Nanobody design against a Riemerella phage integrase family protein

The target was a phage integrase family protein from Riemerella, possibly a single domain of it.

Target sequence: MKNKIILDNKIIDYVCQELRDRIEKKYPPYKSYINFIYEYGCRINELFDFRISYNAEINKVEIIPQKKNNTRILEVTKPEVLKWIEEINMTQPLFHLNKRNLQRIIEVEMPINGLMCGNKKIGGHIFRHNYIKKMEEKGYSIEKMDLIMGYTTQSVANTYAVSEIYYKN

Starting nanobody, numbered sequentially along the chain: QVQLQESGGGLVQAGGSLRLSCAVSGIDFSKALLYWYRQAPGKQRELVAIILGDGTSAYADSAKGRFTISRDNTKNTVYLQMDNLKPEDTAVYYCNALPKGELYWGQGTQVTVSS

All structures were predicted, and every gain, loss or preservation of binding was computed rather than measured.

The starting nanobody served as the first template. Candidate 1 carried D54S and L98G. In CDR2, Asp54 had formed a salt bridge with target Lys10. In CDR3, Leu98 had rested against target Tyr14, Pro111 and Ile112, its backbone hydrogen-bonded to Tyr14. Predicted binding was far weaker, and the edits were dropped. No reliable pose emerged, plausibly because a charge pair and a hydrophobic anchor went at once.

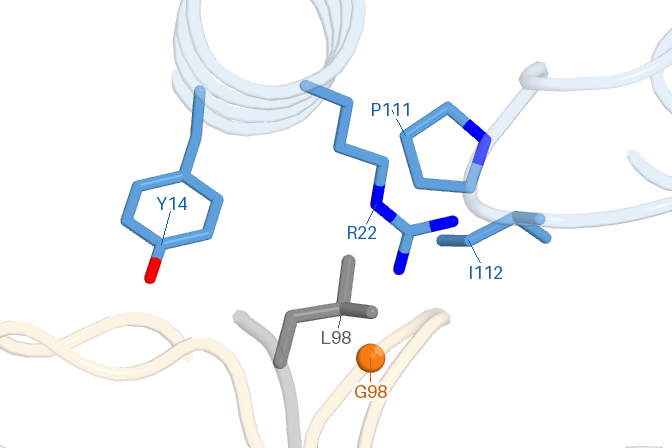
L98G near target Tyr14, Pro111 and Ile112, overlaid on the template's pose, with the old side chain gray, the new one orange and target residues blue. Each close-up shows one of several predicted models, with close polar atoms joined by dashes; a bond that most other predictions lack is treated as absent in the text.

Candidate 2 combined L33V, I50K and S57N. Leu33 in CDR1 had packed against target Ile11 and Tyr14, while Ile50 lay against that same isoleucine and Ser57 only grazed it. By the model, this nanobody was much less likely to bind, so the template stayed. Its placement was uncertain. Shortening one nonpolar side chain and charging another may have spoiled the cover over this hydrophobic helix face.

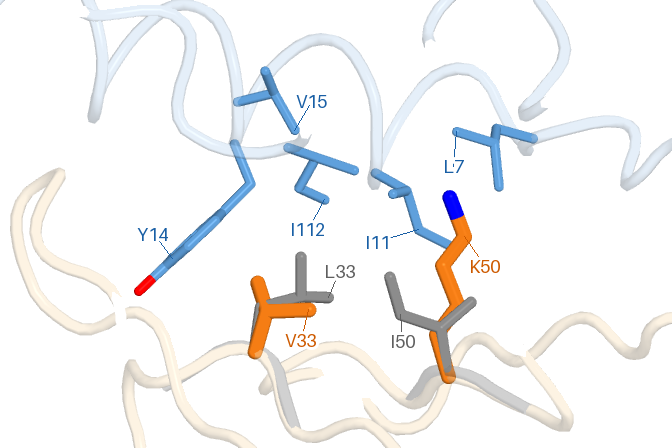
I50K and L33V on the template's pose, near target Leu7, Ile11, Tyr14 and Val15.

Next came L52M, L98Q and G101W. Leu52 had leaned on target Lys10 and Tyr14, Leu98 on the patch around Tyr14 and Pro111, and Gly101 had just reached target Arg22. Predicted binding fell sharply, and nothing was kept. With no dependable pose, a polar glutamine on a nonpolar patch and a bulky tryptophan replacing glycine were both suspects.

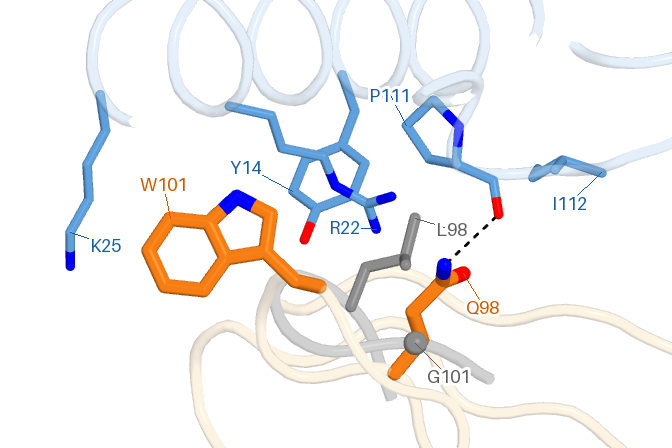
L98Q and G101W with target Tyr14, Arg22, Lys25 and Pro111.

Candidate 4 made P99V and L103Q in CDR3. Pro99 had brushed target Tyr14 and Glu18, and Leu103 had no lasting contact. Predicted binding was essentially unchanged, and the template remained. Val99 touched as lightly as proline, while Gln103 hydrogen-bonded to the backbone of target Pro111. Leu98 gained target Glu18 but lost Ile112, so the changes may have offset each other.

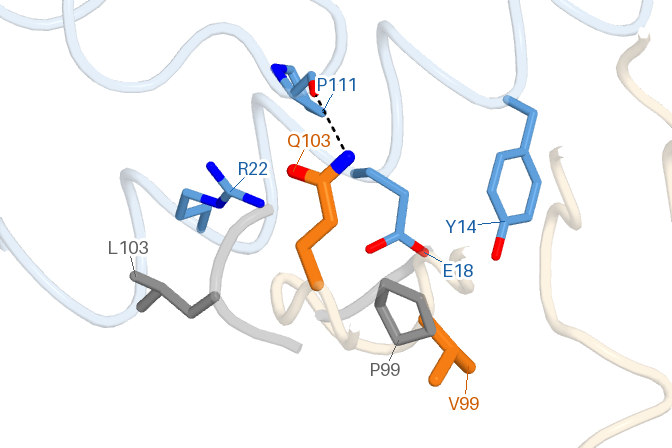
P99V and L103Q beside target Tyr14, Glu18, Arg22 and Pro111.

Candidate 5 introduced A32W and Y35W in CDR1. Ala32 had skimmed target Tyr14, and Tyr35 had made no steady contact. Predicted binding was stronger, and this became the template. Trp32 remained peripheral, but Trp35 packed against target Ile112, taking over from Leu98. Its larger ring probably reached nonpolar surface that tyrosine covered poorly. Binder Thr56 and Gly101 also gained hydrogen bonds, to target Lys10 and Glu18 respectively.

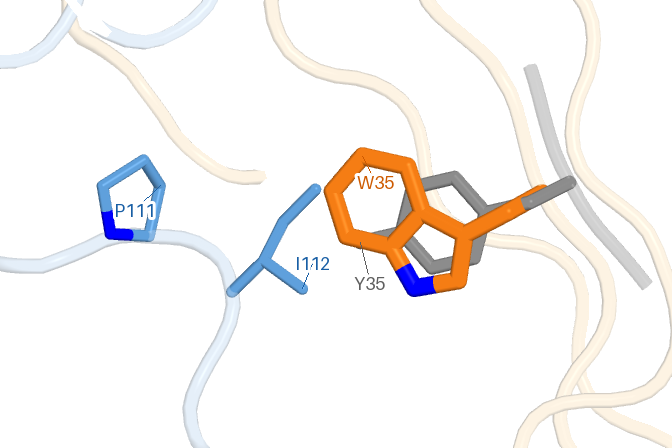
Y35W next to target Pro111 and Ile112.

Candidate 6 changed CDR2 with D54G, A58P and Y59F. Asp54 had paired with target Lys10, Ala58 had lain lightly along target Ile5, Ile6 and Leu7, and Tyr59 had grazed Ile5. The model rated it far less likely to bind, and it was discarded. No convincing complex formed. The salt bridge was necessarily gone, and proline may have distorted the binder's backbone beside the target strand.

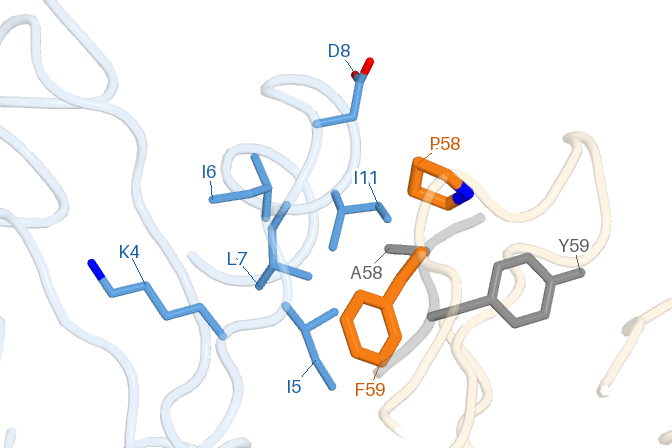
A58P and Y59F on the template's pose, along target residues Lys4 to Asp8.

Candidate 7 paired W35Y with L98I. Trp35 had covered target Ile112, and Leu98 had packed against target Tyr14, Glu18 and Pro111. Predicted binding weakened, leaving the template in place. Tyr35 made no stable contact, and Ile98 held only Pro111, losing the backbone hydrogen bond to Tyr14 as well. Both the smaller ring and isoleucine's branching near the backbone probably fitted less well.

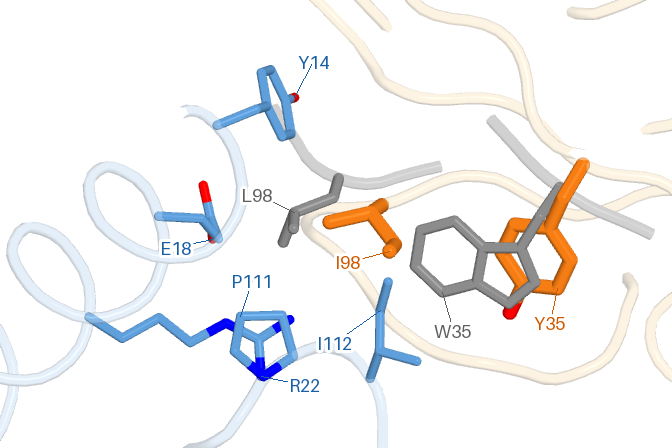
L98I and W35Y with target Tyr14, Glu18, Pro111 and Ile112.

In candidate 8 the edits were W32V and L98V. Trp32 had only brushed target Tyr14, whereas Leu98 had both packed and hydrogen-bonded there. This nanobody was less likely to bind, by the model, and was set aside. Val32 stayed marginal, Val98 retained only target Pro111, and binder Glu102 lost a salt bridge with target Lys25. The resemblance to Ile98 suggested that leucine's shape mattered.

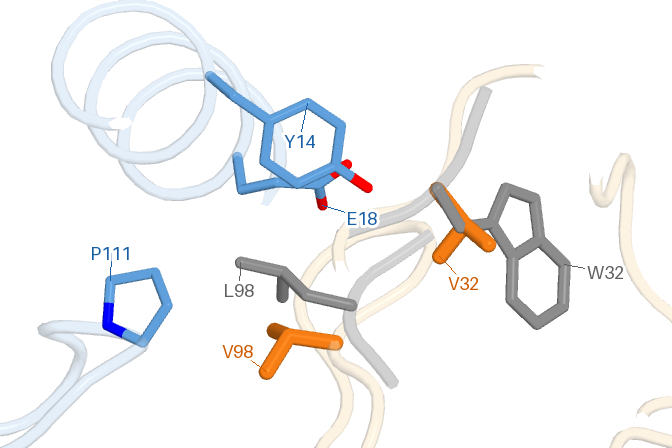
L98V and W32V near target Tyr14, Glu18 and Pro111.

Candidate 9 brought together A58H, L98I and G101D. Ala58 had sat loosely by target Ile5 to Leu7, Leu98 had bridged target Tyr14, Glu18 and Pro111, and the Gly101 backbone had hydrogen-bonded to target Glu18 and Arg22. Predicted binding was much weaker, and the template stood. No pose could be trusted. Histidine may have crowded the strand, and aspartate may have been repelled by target Glu18 and Asp21.

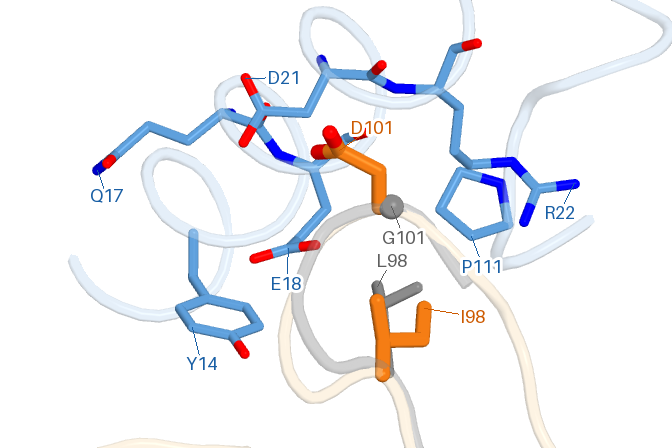
L98I and G101D on the template's pose, near target Tyr14, Glu18, Asp21 and Arg22.

Candidate 10 carried Y59W, L98V and G101R. Tyr59 had been at the edge of target Ile5, Leu98 against target Tyr14, Glu18 and Pro111, and Gly101 bonded to target Glu18 and Arg22. A large drop in predicted binding ruled it out. The nanobody shifted, all the new residues made only glancing contact, and binder Leu33 and Ile50 came off target Ile11. A shortened anchor and an arginine beside target Arg22 may have unseated CDR3.

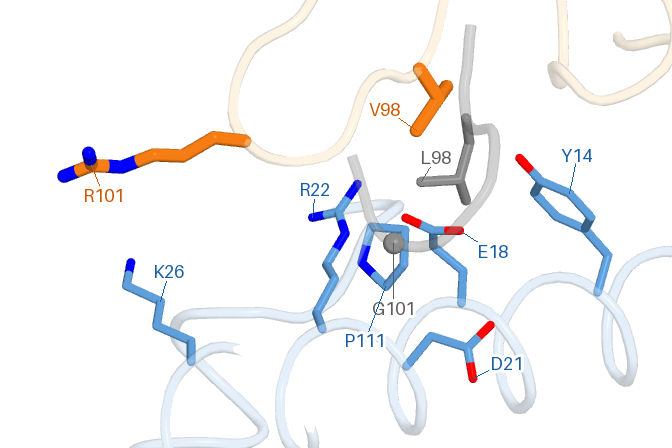
L98V and G101R with target Tyr14, Glu18, Arg22 and Pro111.

Candidate 11 made L33R, D54N and L98M. Leu33 and Leu98 had both pressed on target Tyr14, Leu33 also on target Ile11, and Asp54 had paired with target Lys10. Binding became far less likely in the model, and the edits were abandoned. The pose was unresolved. Arginine put charge on a hydrophobic face while asparagine removed it from a salt bridge, and either could have contributed.

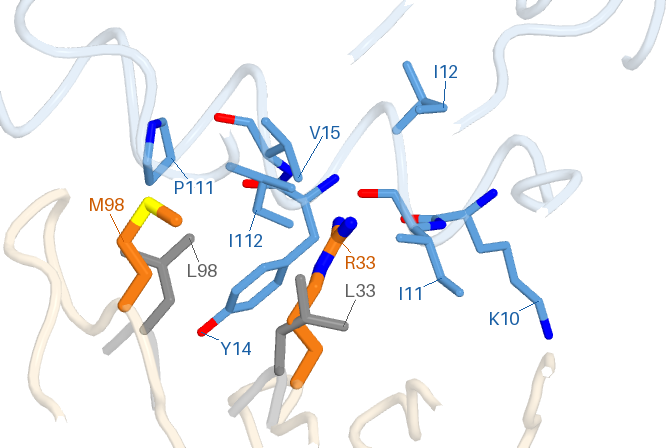
L33R and L98M on the template's pose, near target Ile11, Tyr14 and Pro111.

Candidate 12 combined A58S, K100S and L103D. Ala58 had lightly touched target Ile5 to Leu7, the Lys100 backbone had hydrogen-bonded to target Glu18, and Leu103 had grazed target Arg22 and Pro111. Predicted binding strengthened, making this the new template. Ser58 hydrogen-bonded to the backbone of target Ile6 and Asp8 and packed against Leu7. Nearby, binder Asp61 and Ser62 gained backbone hydrogen bonds to target Lys4 and Asn3, respectively. Ser100 and Asp103 had no steady contacts, so the small hydroxyl at 58 was the likeliest contributor, though it was never tested alone.

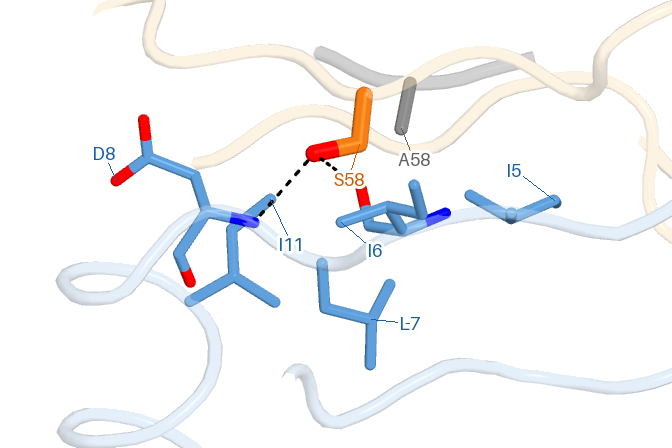
A58S beside target Ile6, Leu7 and Asp8.

Candidate 13 introduced W32A, P99V and G101A. In the template, Trp32 had skimmed target Tyr14 and Glu18, the Pro99 backbone had hydrogen-bonded to target Arg22, and Gly101 had just reached target Pro111. The model found it more likely to bind, and it replaced the template. Ala101 packed against target Asp21 and Arg22, with backbone hydrogen bonds to Glu18 and Arg22. Binder Leu98 and Ser100 regained backbone hydrogen bonds, while Ala32 and Val99 touched little. A methyl group at 101 may have settled the loop against the helix without crowding it.

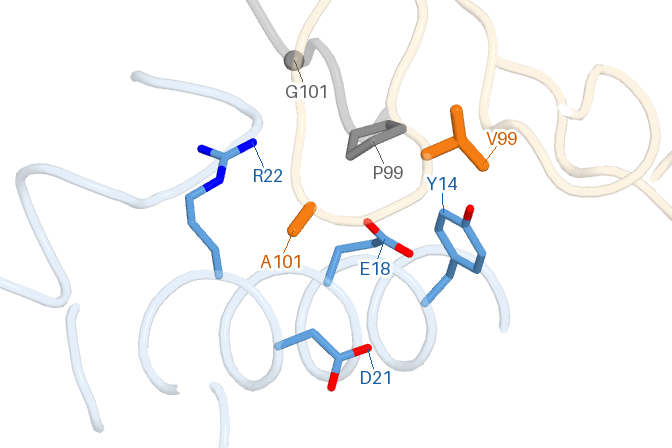
G101A and P99V near target Tyr14, Glu18, Asp21 and Arg22, with the previous binder laid onto the new pose.

Candidate 14 carried L33F, S58F and D103E. Leu33 had packed against target Ile11 and Tyr14, Ser58 had bonded to the backbone of target Ile6 and Asp8, and Asp103 had by now formed a salt bridge with target Arg22. Predicted binding was far weaker, and the template was retained. No firm placement was found. Phenylalanine at 58 removed the hydroxyl, and either new ring may have been too large.

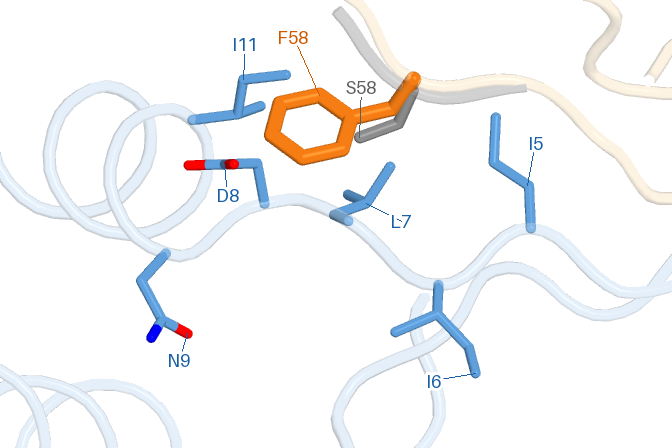
S58F on the template's pose, along target residues Ile5 to Asn9.

Candidate 15 made L52K and D54Y. Leu52 had rested on target Lys10 and Tyr14, and Asp54 had balanced that lysine's charge. By the model, binding was much less likely, and neither edit was kept. There was no credible pose, perhaps because target Lys10 would have lost its acidic partner and gained a positive neighbor.

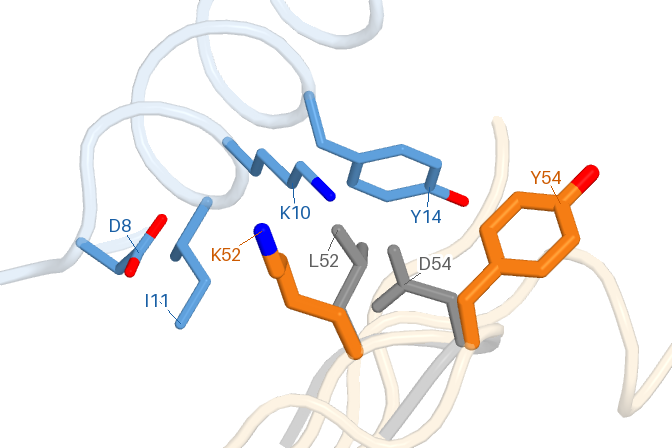
L52K and D54Y on the template's pose, near target Asp8, Lys10 and Tyr14.

The best design was candidate 13, with far stronger predicted binding than the start and a confidently modelled interface. Its net edits were Y35W, A58S, P99V, K100S, G101A and L103D.

Final sequence: QVQLQESGGGLVQAGGSLRLSCAVSGIDFSKALLWWYRQAPGKQRELVAIILGDGTSSYADSAKGRFTISRDNTKNTVYLQMDNLKPEDTAVYYCNALVSAEDYWGQGTQVTVSS

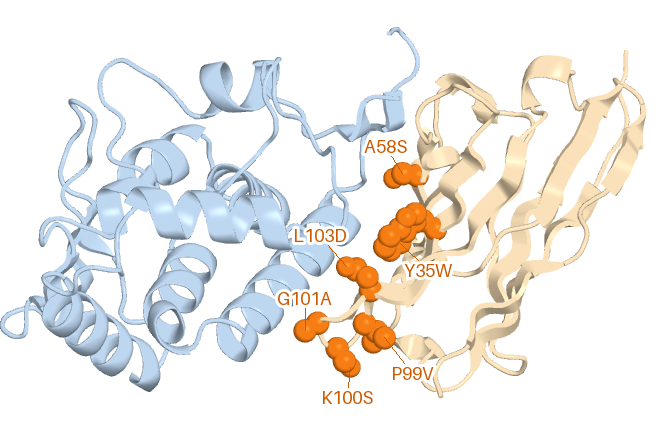
The final complex, with the target pale blue, the binder pale orange and side chains that differ from the start as orange spheres.

The predictions favored hydrophobic cover for target Ile11, Tyr14, Pro111 and Ile112, supplied by binder Leu33, Trp35, Ile50, Leu52 and Leu98. Framework Tyr37 and Leu47 added packing against target Tyr167. Around this core they favored acidic binder residues facing target bases: Asp54 with Lys10, Glu102 with Lys25 and Asp103 with Arg22. Small side chains suited close approaches, with serine at binder position 58 bonding to the target backbone and alanine at 101 lying against the helix. Binder position 32 needed no bulk.

The predictions argued against replacing binder Leu98, even with similar side chains, and against altering Leu33, Leu52 or Asp54. They also disfavored charge over the hydrophobic face, rings at binder position 58, and large or charged residues at 101. Because edits always came in groups, these preferences remained inferences from recurring patterns.